The target is an ArnR1-like winged helix-turn-helix domain-containing protein from Methanosarcinales, and the sequence used here may be just one domain of it.

Target sequence: MRDLIITSNRNYNGDILRKDRSRWEIVQDLLKVTKEEKKVKKTRIMQGAYLDWRNFQRYFVFLLEEGLIENCDSNCYEITKRGEELIRRLDQVDEILNRKV

Starting binder, a minibinder of 92 residues: SLYRRNGIRGAKNLYEMAKDAGLAEDIDPQVFDDIADVIYRAAESGYDSKDTYDFFADIIEEGKEEGRSSKEVEKEFKNIIKQIEEAIKENQ

The site is mostly helical, taking in the target's K42, T43, R44, M46, Q47, W53, R54, F56 and Q57, with K41 and N75 in loops and D15 in a strand. The binder meets it mainly with helices 3 and 4. Every structure and binding outcome here is a prediction, with no measurement behind it. Each step mutates the incumbent, the best design so far, and is compared with it.

Would you expect D54E+F55E to help this binder engage the target? Both sit in helix 3, where D54 forms a salt bridge with the target's K42, and F55 nestles among its K42, T43, M46, W53 and F56.

No, the pair should hinder engagement, and it is dropped. The variant cannot be placed reliably on the target. Putting a charge into that largely nonpolar pocket is the likelier cause, though D54E may contribute.

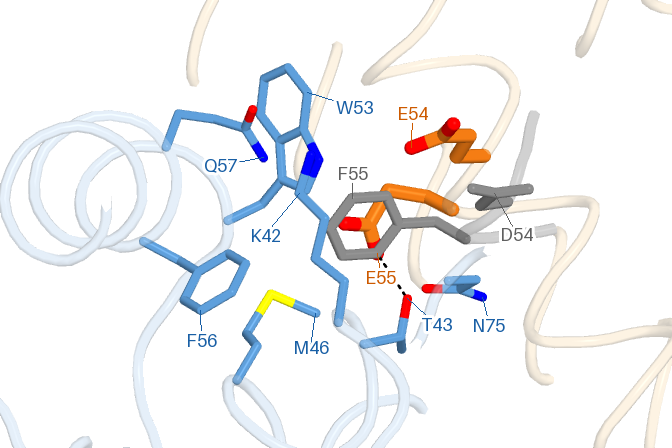
F55E and D54E near the target's K42, T43, M46, W53 and F56, with old side chains gray, new ones orange and target residues blue. The close-ups each come from a single predicted structure, whose polar contacts are dashed; the description keeps to bonds found in a majority of the models.

What would you expect Y47M+E90D to do to the strength of binding? The binder's Y47, in a loop, rests against the target's W53 and Q57, while E90 in helix 4 makes a salt bridge with the target's R54.

Probably weaken it greatly, so the incumbent stays. No dependable complex emerges. Methionine lacks tyrosine's flat ring and aspartate has less reach than glutamate, and either could matter.

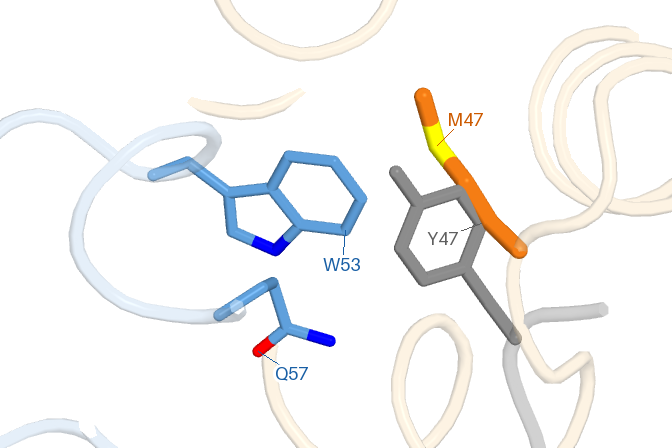
Y47M beside the target's W53 and Q57.

Is binding diminished in the I80A+I84R variant? In helix 4, I80 only grazes the target's M46, and I84 lies against its W53.

Yes, predicted binding falls sharply, and neither mutation is kept. The binder's position becomes uncertain. Shrinking one isoleucine and making the other charged plausibly spoils the nonpolar surface that receives the tryptophan.

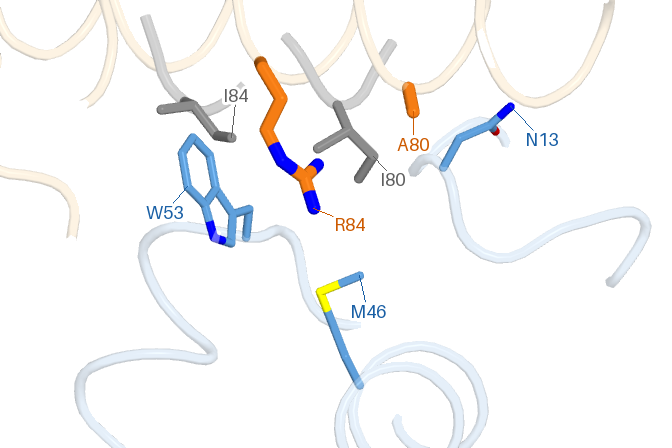
I84R and I80A with the target's M46 and W53.

Should I80Y+E90W help the binder engage? It replaces the isoleucine that grazes the target's M46 and the glutamate paired with its R54.

No, predicted engagement seems unaffected, and the incumbent stands. Y80 leans on the target's M46 and hydrogen-bonds to its Q47. W90 still touches R54 but forms no salt bridge, and the binder's D51 loses a hydrogen bond to the target's Q57. Gains and losses may cancel.

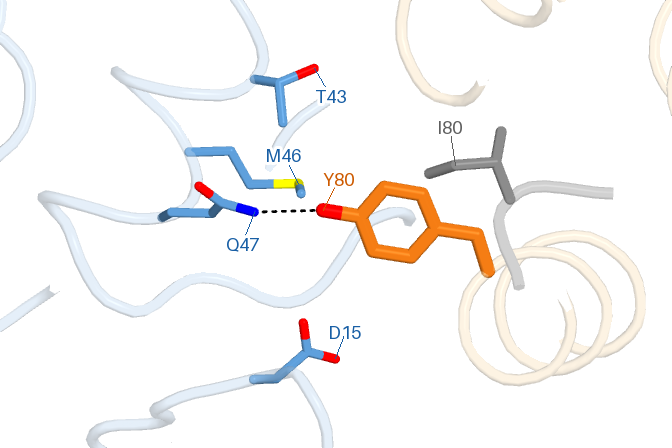
I80Y near the target's M46 and Q47.

What might F55W+Q83E do to binding, if anything? F55 occupies the pocket by the target's M46 and F56, while Q83 in helix 4 touches the target's W53 and hydrogen-bonds to its backbone.

Probably weaken it a great deal, and the pair is discarded. No trustworthy arrangement is found. Tryptophan may be too bulky for the pocket, and glutamate cannot donate a hydrogen bond as glutamine can, but the two effects cannot be separated.

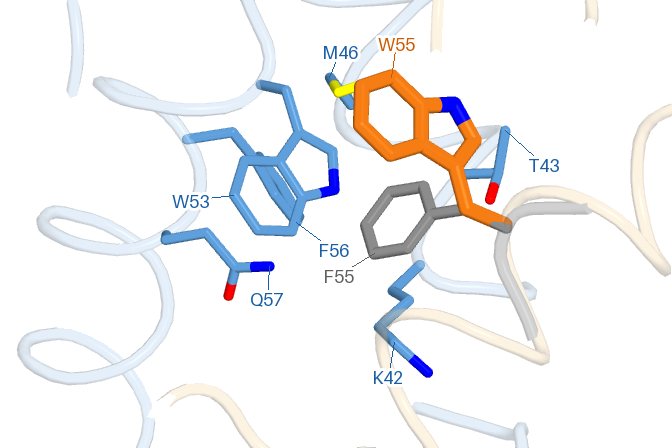
F55W, laid onto the earlier design's pose, among the target's K42, T43, M46, W53 and F56.

Does E62Q+Q83S diminish binding? E62 in helix 3 just brushes the target's Q47, and Q83 holds the backbone of its W53.

No; predicted binding is enhanced, and this becomes the incumbent. Q62 settles against the target's R44, while S83 makes only faint contact with its D52 and W53. The binder's D51 gains a backbone hydrogen bond with the target's K42 and F55 reaches its Q57, although D54 loses its salt bridge. The helices may seat better, but neither mutation can take sole credit.

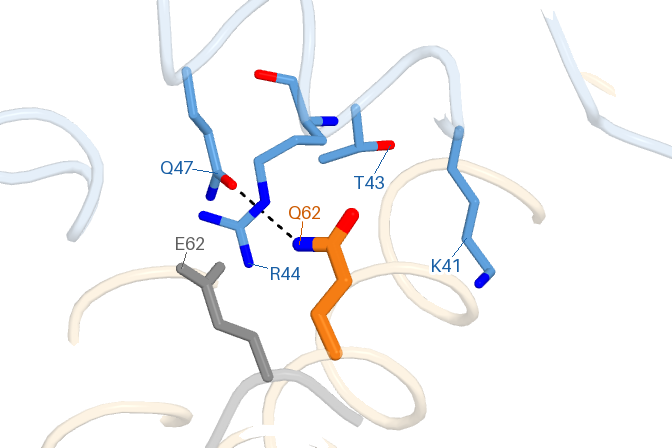
E62Q with the target's K41, T43, R44 and Q47.

Would you expect I80L to help engagement? The isoleucine here has only marginal contact with the target's M46.

Yes, it should help, and it is carried forward. L80 lies against the target's W53, while F55 gives up its contact with Q57. Leucine is the same size but branches farther from the backbone, which probably lets it fit the tryptophan better.

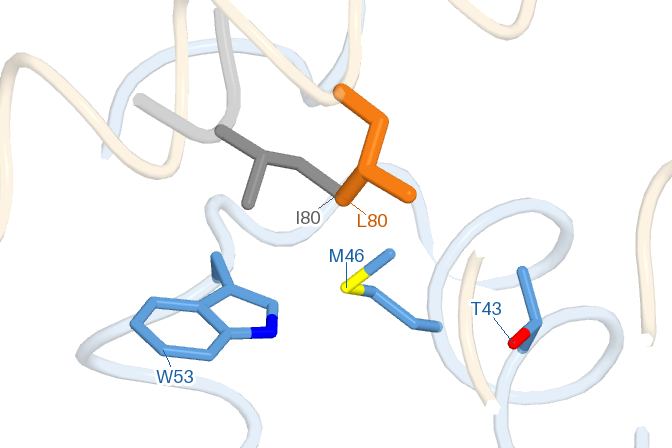
I80L near the target's T43, M46 and W53.

What do you expect D58S to do to binding strength? D58 in helix 3 touches the target's K41 and T43, and hydrogen-bonds to T43, including its backbone, and to N75.

Probably weaken it, so aspartate stays. S58 retains only the contact with K41. A short hydroxyl apparently cannot replace a carboxylate that accepts hydrogen bonds from several directions.

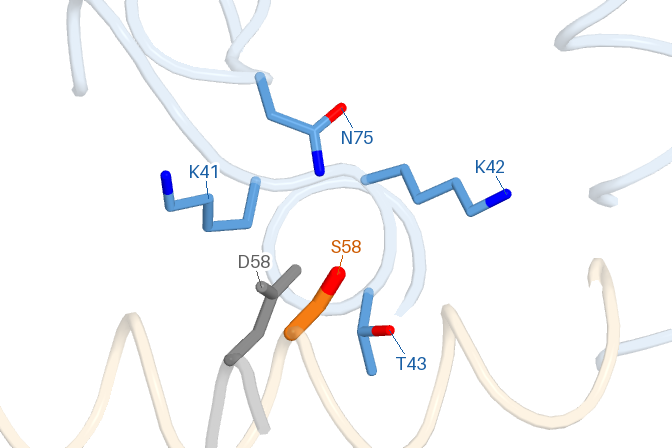
D58S with the target's K41, K42, T43 and N75.

Is binding diminished by F55L+Q62R? F55 still fills its pocket, now also making a backbone hydrogen bond with the target's T43, and Q62 rests on the target's R44.

Yes, it is predicted to be greatly diminished, and the incumbent remains. The complex cannot be modelled with confidence. Leucine may underfill the pocket, and arginine may be repelled by R44. Each replacement of F55 so far has fared poorly, but always alongside another mutation.

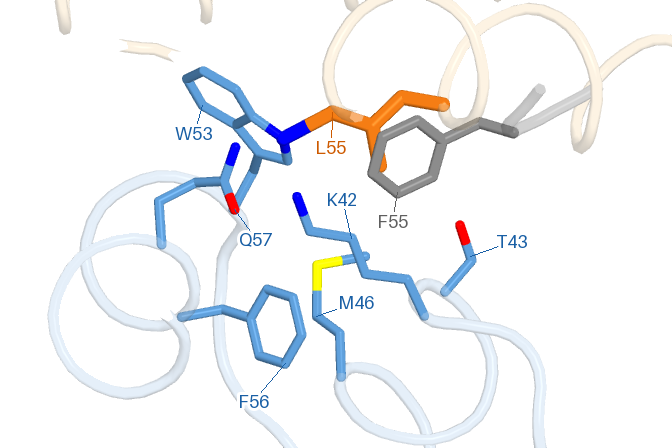
F55L among the target's K42, T43, M46, W53 and F56.

Would E76Q help the binder engage? E76 in helix 4 hydrogen-bonds to the target's Q47.

No, it should hinder engagement severely, and it is set aside. Q76 touches the target's N13 instead. The binder's Q62 takes up a hydrogen bond to Q47 and F55 regains Q57, but the binder's T52, F55 and E61 lose links to the target's W53, T43 and K41, respectively. The carboxylate may help hold the binder in register, though the contacts do not fully explain so large a drop.

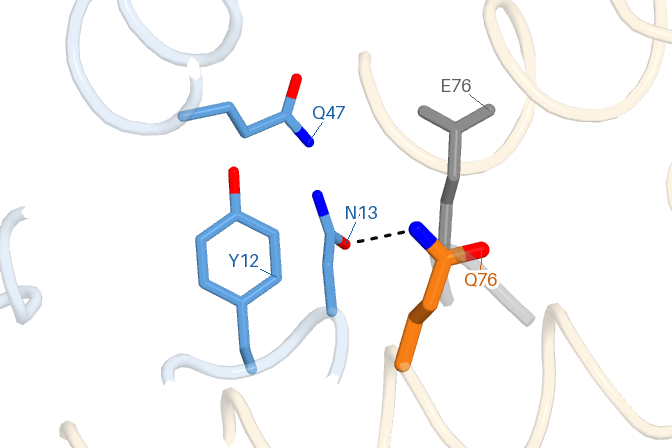
E76Q near the target's Y12, N13 and Q47.

What would A42P do to binding, if anything? The binder's A42, in helix 2, scarcely reaches the target's W53.

Probably weaken it, and alanine is retained. P42 and S83 both press against W53, and the binder's D51 and F55 gain contacts with the target's Q57, while T52 loses W53. These contacts do not explain the decline. Proline lacks a backbone NH and may strain the helix.

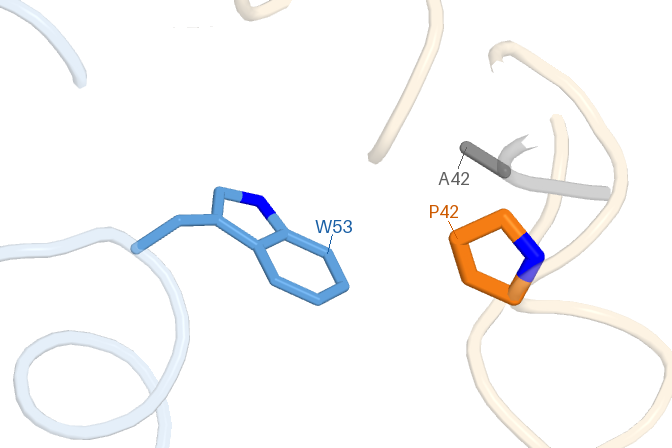
A42P beside the target's W53.

Is binding diminished in the D51N+E66K variant? In helix 3, D51 makes a salt bridge and a backbone hydrogen bond with the target's K42, while E66 has no lasting target contact.

No; it is predicted to be enhanced, making this the new incumbent. N51 hydrogen-bonds to the target's K42 and Q57, and K66 sits near the like-charged R44. An amide that both donates and accepts hydrogen bonds seems the likelier source of the gain, but neither mutation is tested alone.

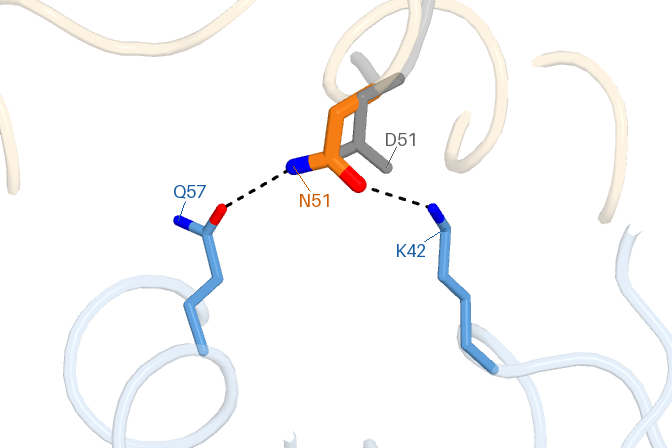
D51N with the target's K42 and Q57.

Would you expect Q62E+S83Q, which restores the starting residues at both positions, to help? In the incumbent, Q62 lies against the target's R44 and S83 hydrogen-bonds to the backbone of its W53.

No, it should hinder engagement, so Q62 and S83 stay. E62 hardly reaches the target's Q47. Q83 keeps the backbone bond, touches the target's Y12 and W53, and hydrogen-bonds to its N11. The binder shifts, gaining contacts with the target's K42, S74 and N75, but F55 and D58 lose their backbone hydrogen bonds with T43, and T52 leaves W53. The longer residue at 83 may nudge helix 3 off its seat, although the mutations again come as a pair.

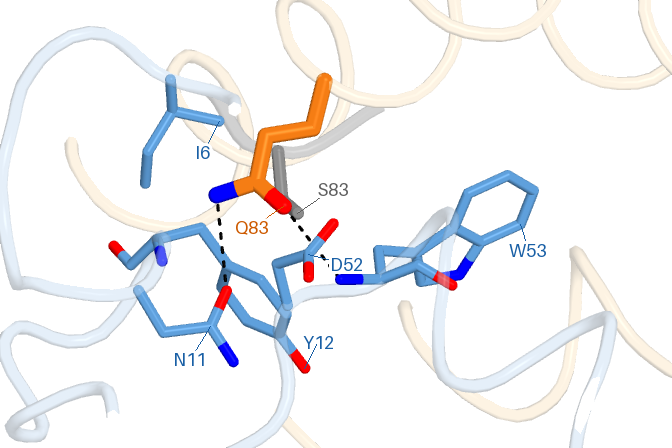
S83Q near the target's N11, Y12, D52 and W53.

What would you expect of N79Q for binding strength? N79 in helix 4 rests against the target's D15.

Probably nothing, and it is not adopted. Q79 has no persistent target contact, while Q62 picks up the target's K41. The contact with D15 seems to contribute little.

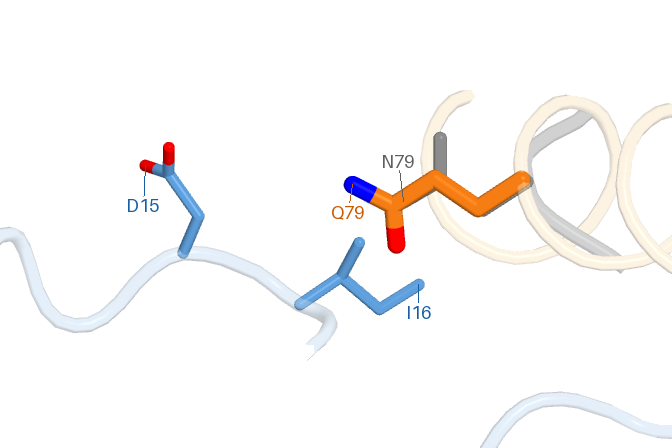
N79Q near the target's D15 and I16.

Is binding diminished by I84D alone? I84 lies against the target's W53.

Yes, predicted binding drops steeply, and isoleucine stays. The variant finds no reliable position on the target. Together with the earlier pair containing I84R, this suggests that the tryptophan needs a nonpolar neighbor here rather than a charge of either sign.

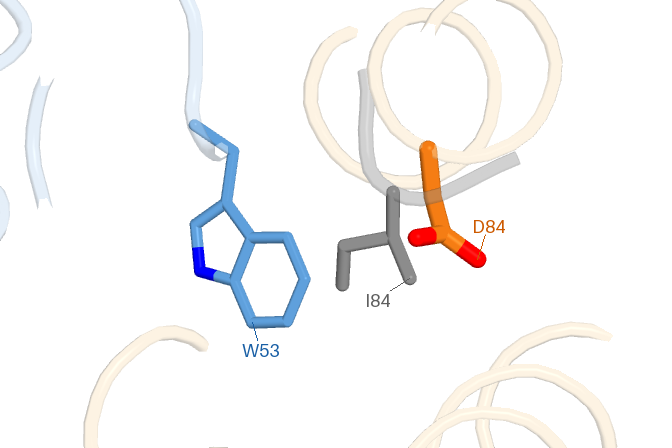
I84D, laid onto the earlier design's pose, beside the target's W53.

Should K75Y help the binder engage? K75 in helix 4 makes no consistent contact with the target.

No, predicted engagement seems unaffected, and the incumbent is kept. Y75 finds no steady partner either, so this position probably lies outside the working interface.

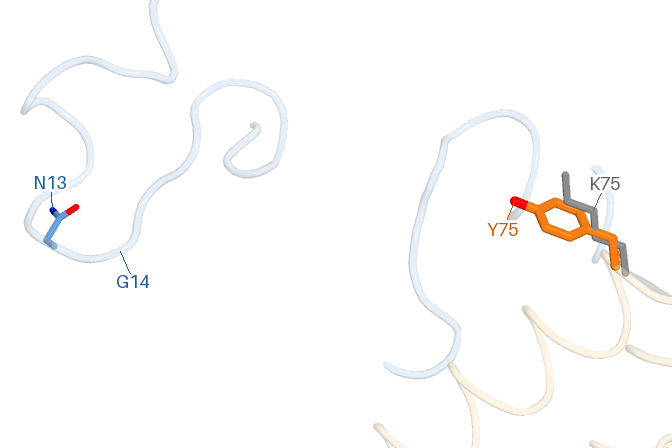
K75Y with the target's N13 and G14.

What might Y47F do to the strength of binding? The binder's Y47 touches the target's W53 and Q57.

Probably nothing, so tyrosine remains. F47 keeps W53 but loses Q57. The binder's Q62 gains contact with the target's K41, A87 makes a backbone hydrogen bond with its R54, and K66 is no longer close to R44. The hydroxyl appears dispensable, while the earlier pair containing Y47M hints that the ring matters.

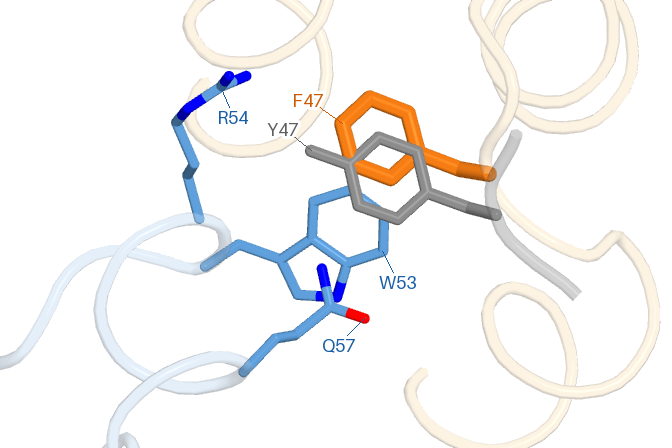
Y47F near the target's W53, R54 and Q57.

The best design overall is the start with D51N+E62Q+E66K+I80L+Q83S. It is predicted to bind far better than the start, and its interface is modelled with confidence.

Final binder: SLYRRNGIRGAKNLYEMAKDAGLAEDIDPQVFDDIADVIYRAAESGYDSKNTYDFFADIIEQGKEKGRSSKEVEKEFKNLIKSIEEAIKENQ

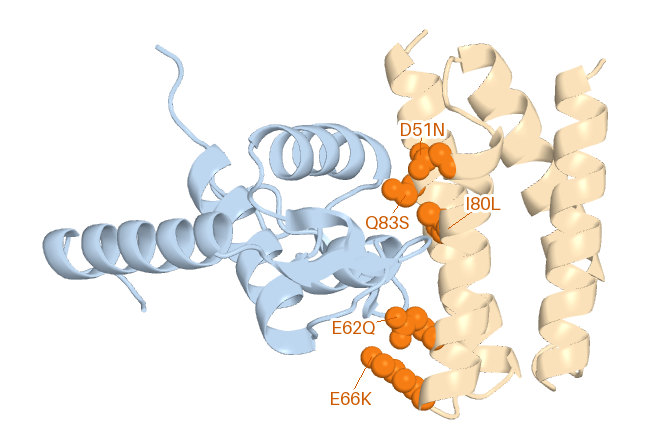
The whole final complex, with the target pale blue, the binder pale orange and side chains that differ from the start as orange spheres.

What, then, does this target want from a binder? The predictions favor a nonpolar cradle for its W53, with leucine at binder position 80, isoleucine at 84 and an aromatic ring, tyrosine or phenylalanine, at 47. They favor keeping phenylalanine at 55, in the pocket formed by the target's K42, T43, M46, W53 and F56.

Around this core, they favor aspartate at binder position 58 for the target's T43 and N75, and glutamate at 76 for its Q47. Asparagine at 51 with lysine at 66, and glutamine at 62 with serine at 83, are supported only as pairs. The binder's D54, E61 and E90 form salt bridges with the target's K42, K41 and R54 in the final model, but their individual worth is untested. Binder positions 75 and 79 tolerate the changes tried.

The predictions argue against a charge at binder position 84, serine at 58, neutralizing 76, proline at 42 and, less certainly, any replacement of F55. Extra contacts alone are a poor guide: the favored designs wrap the target's W53 while keeping helix 3 hydrogen-bonded to its T43.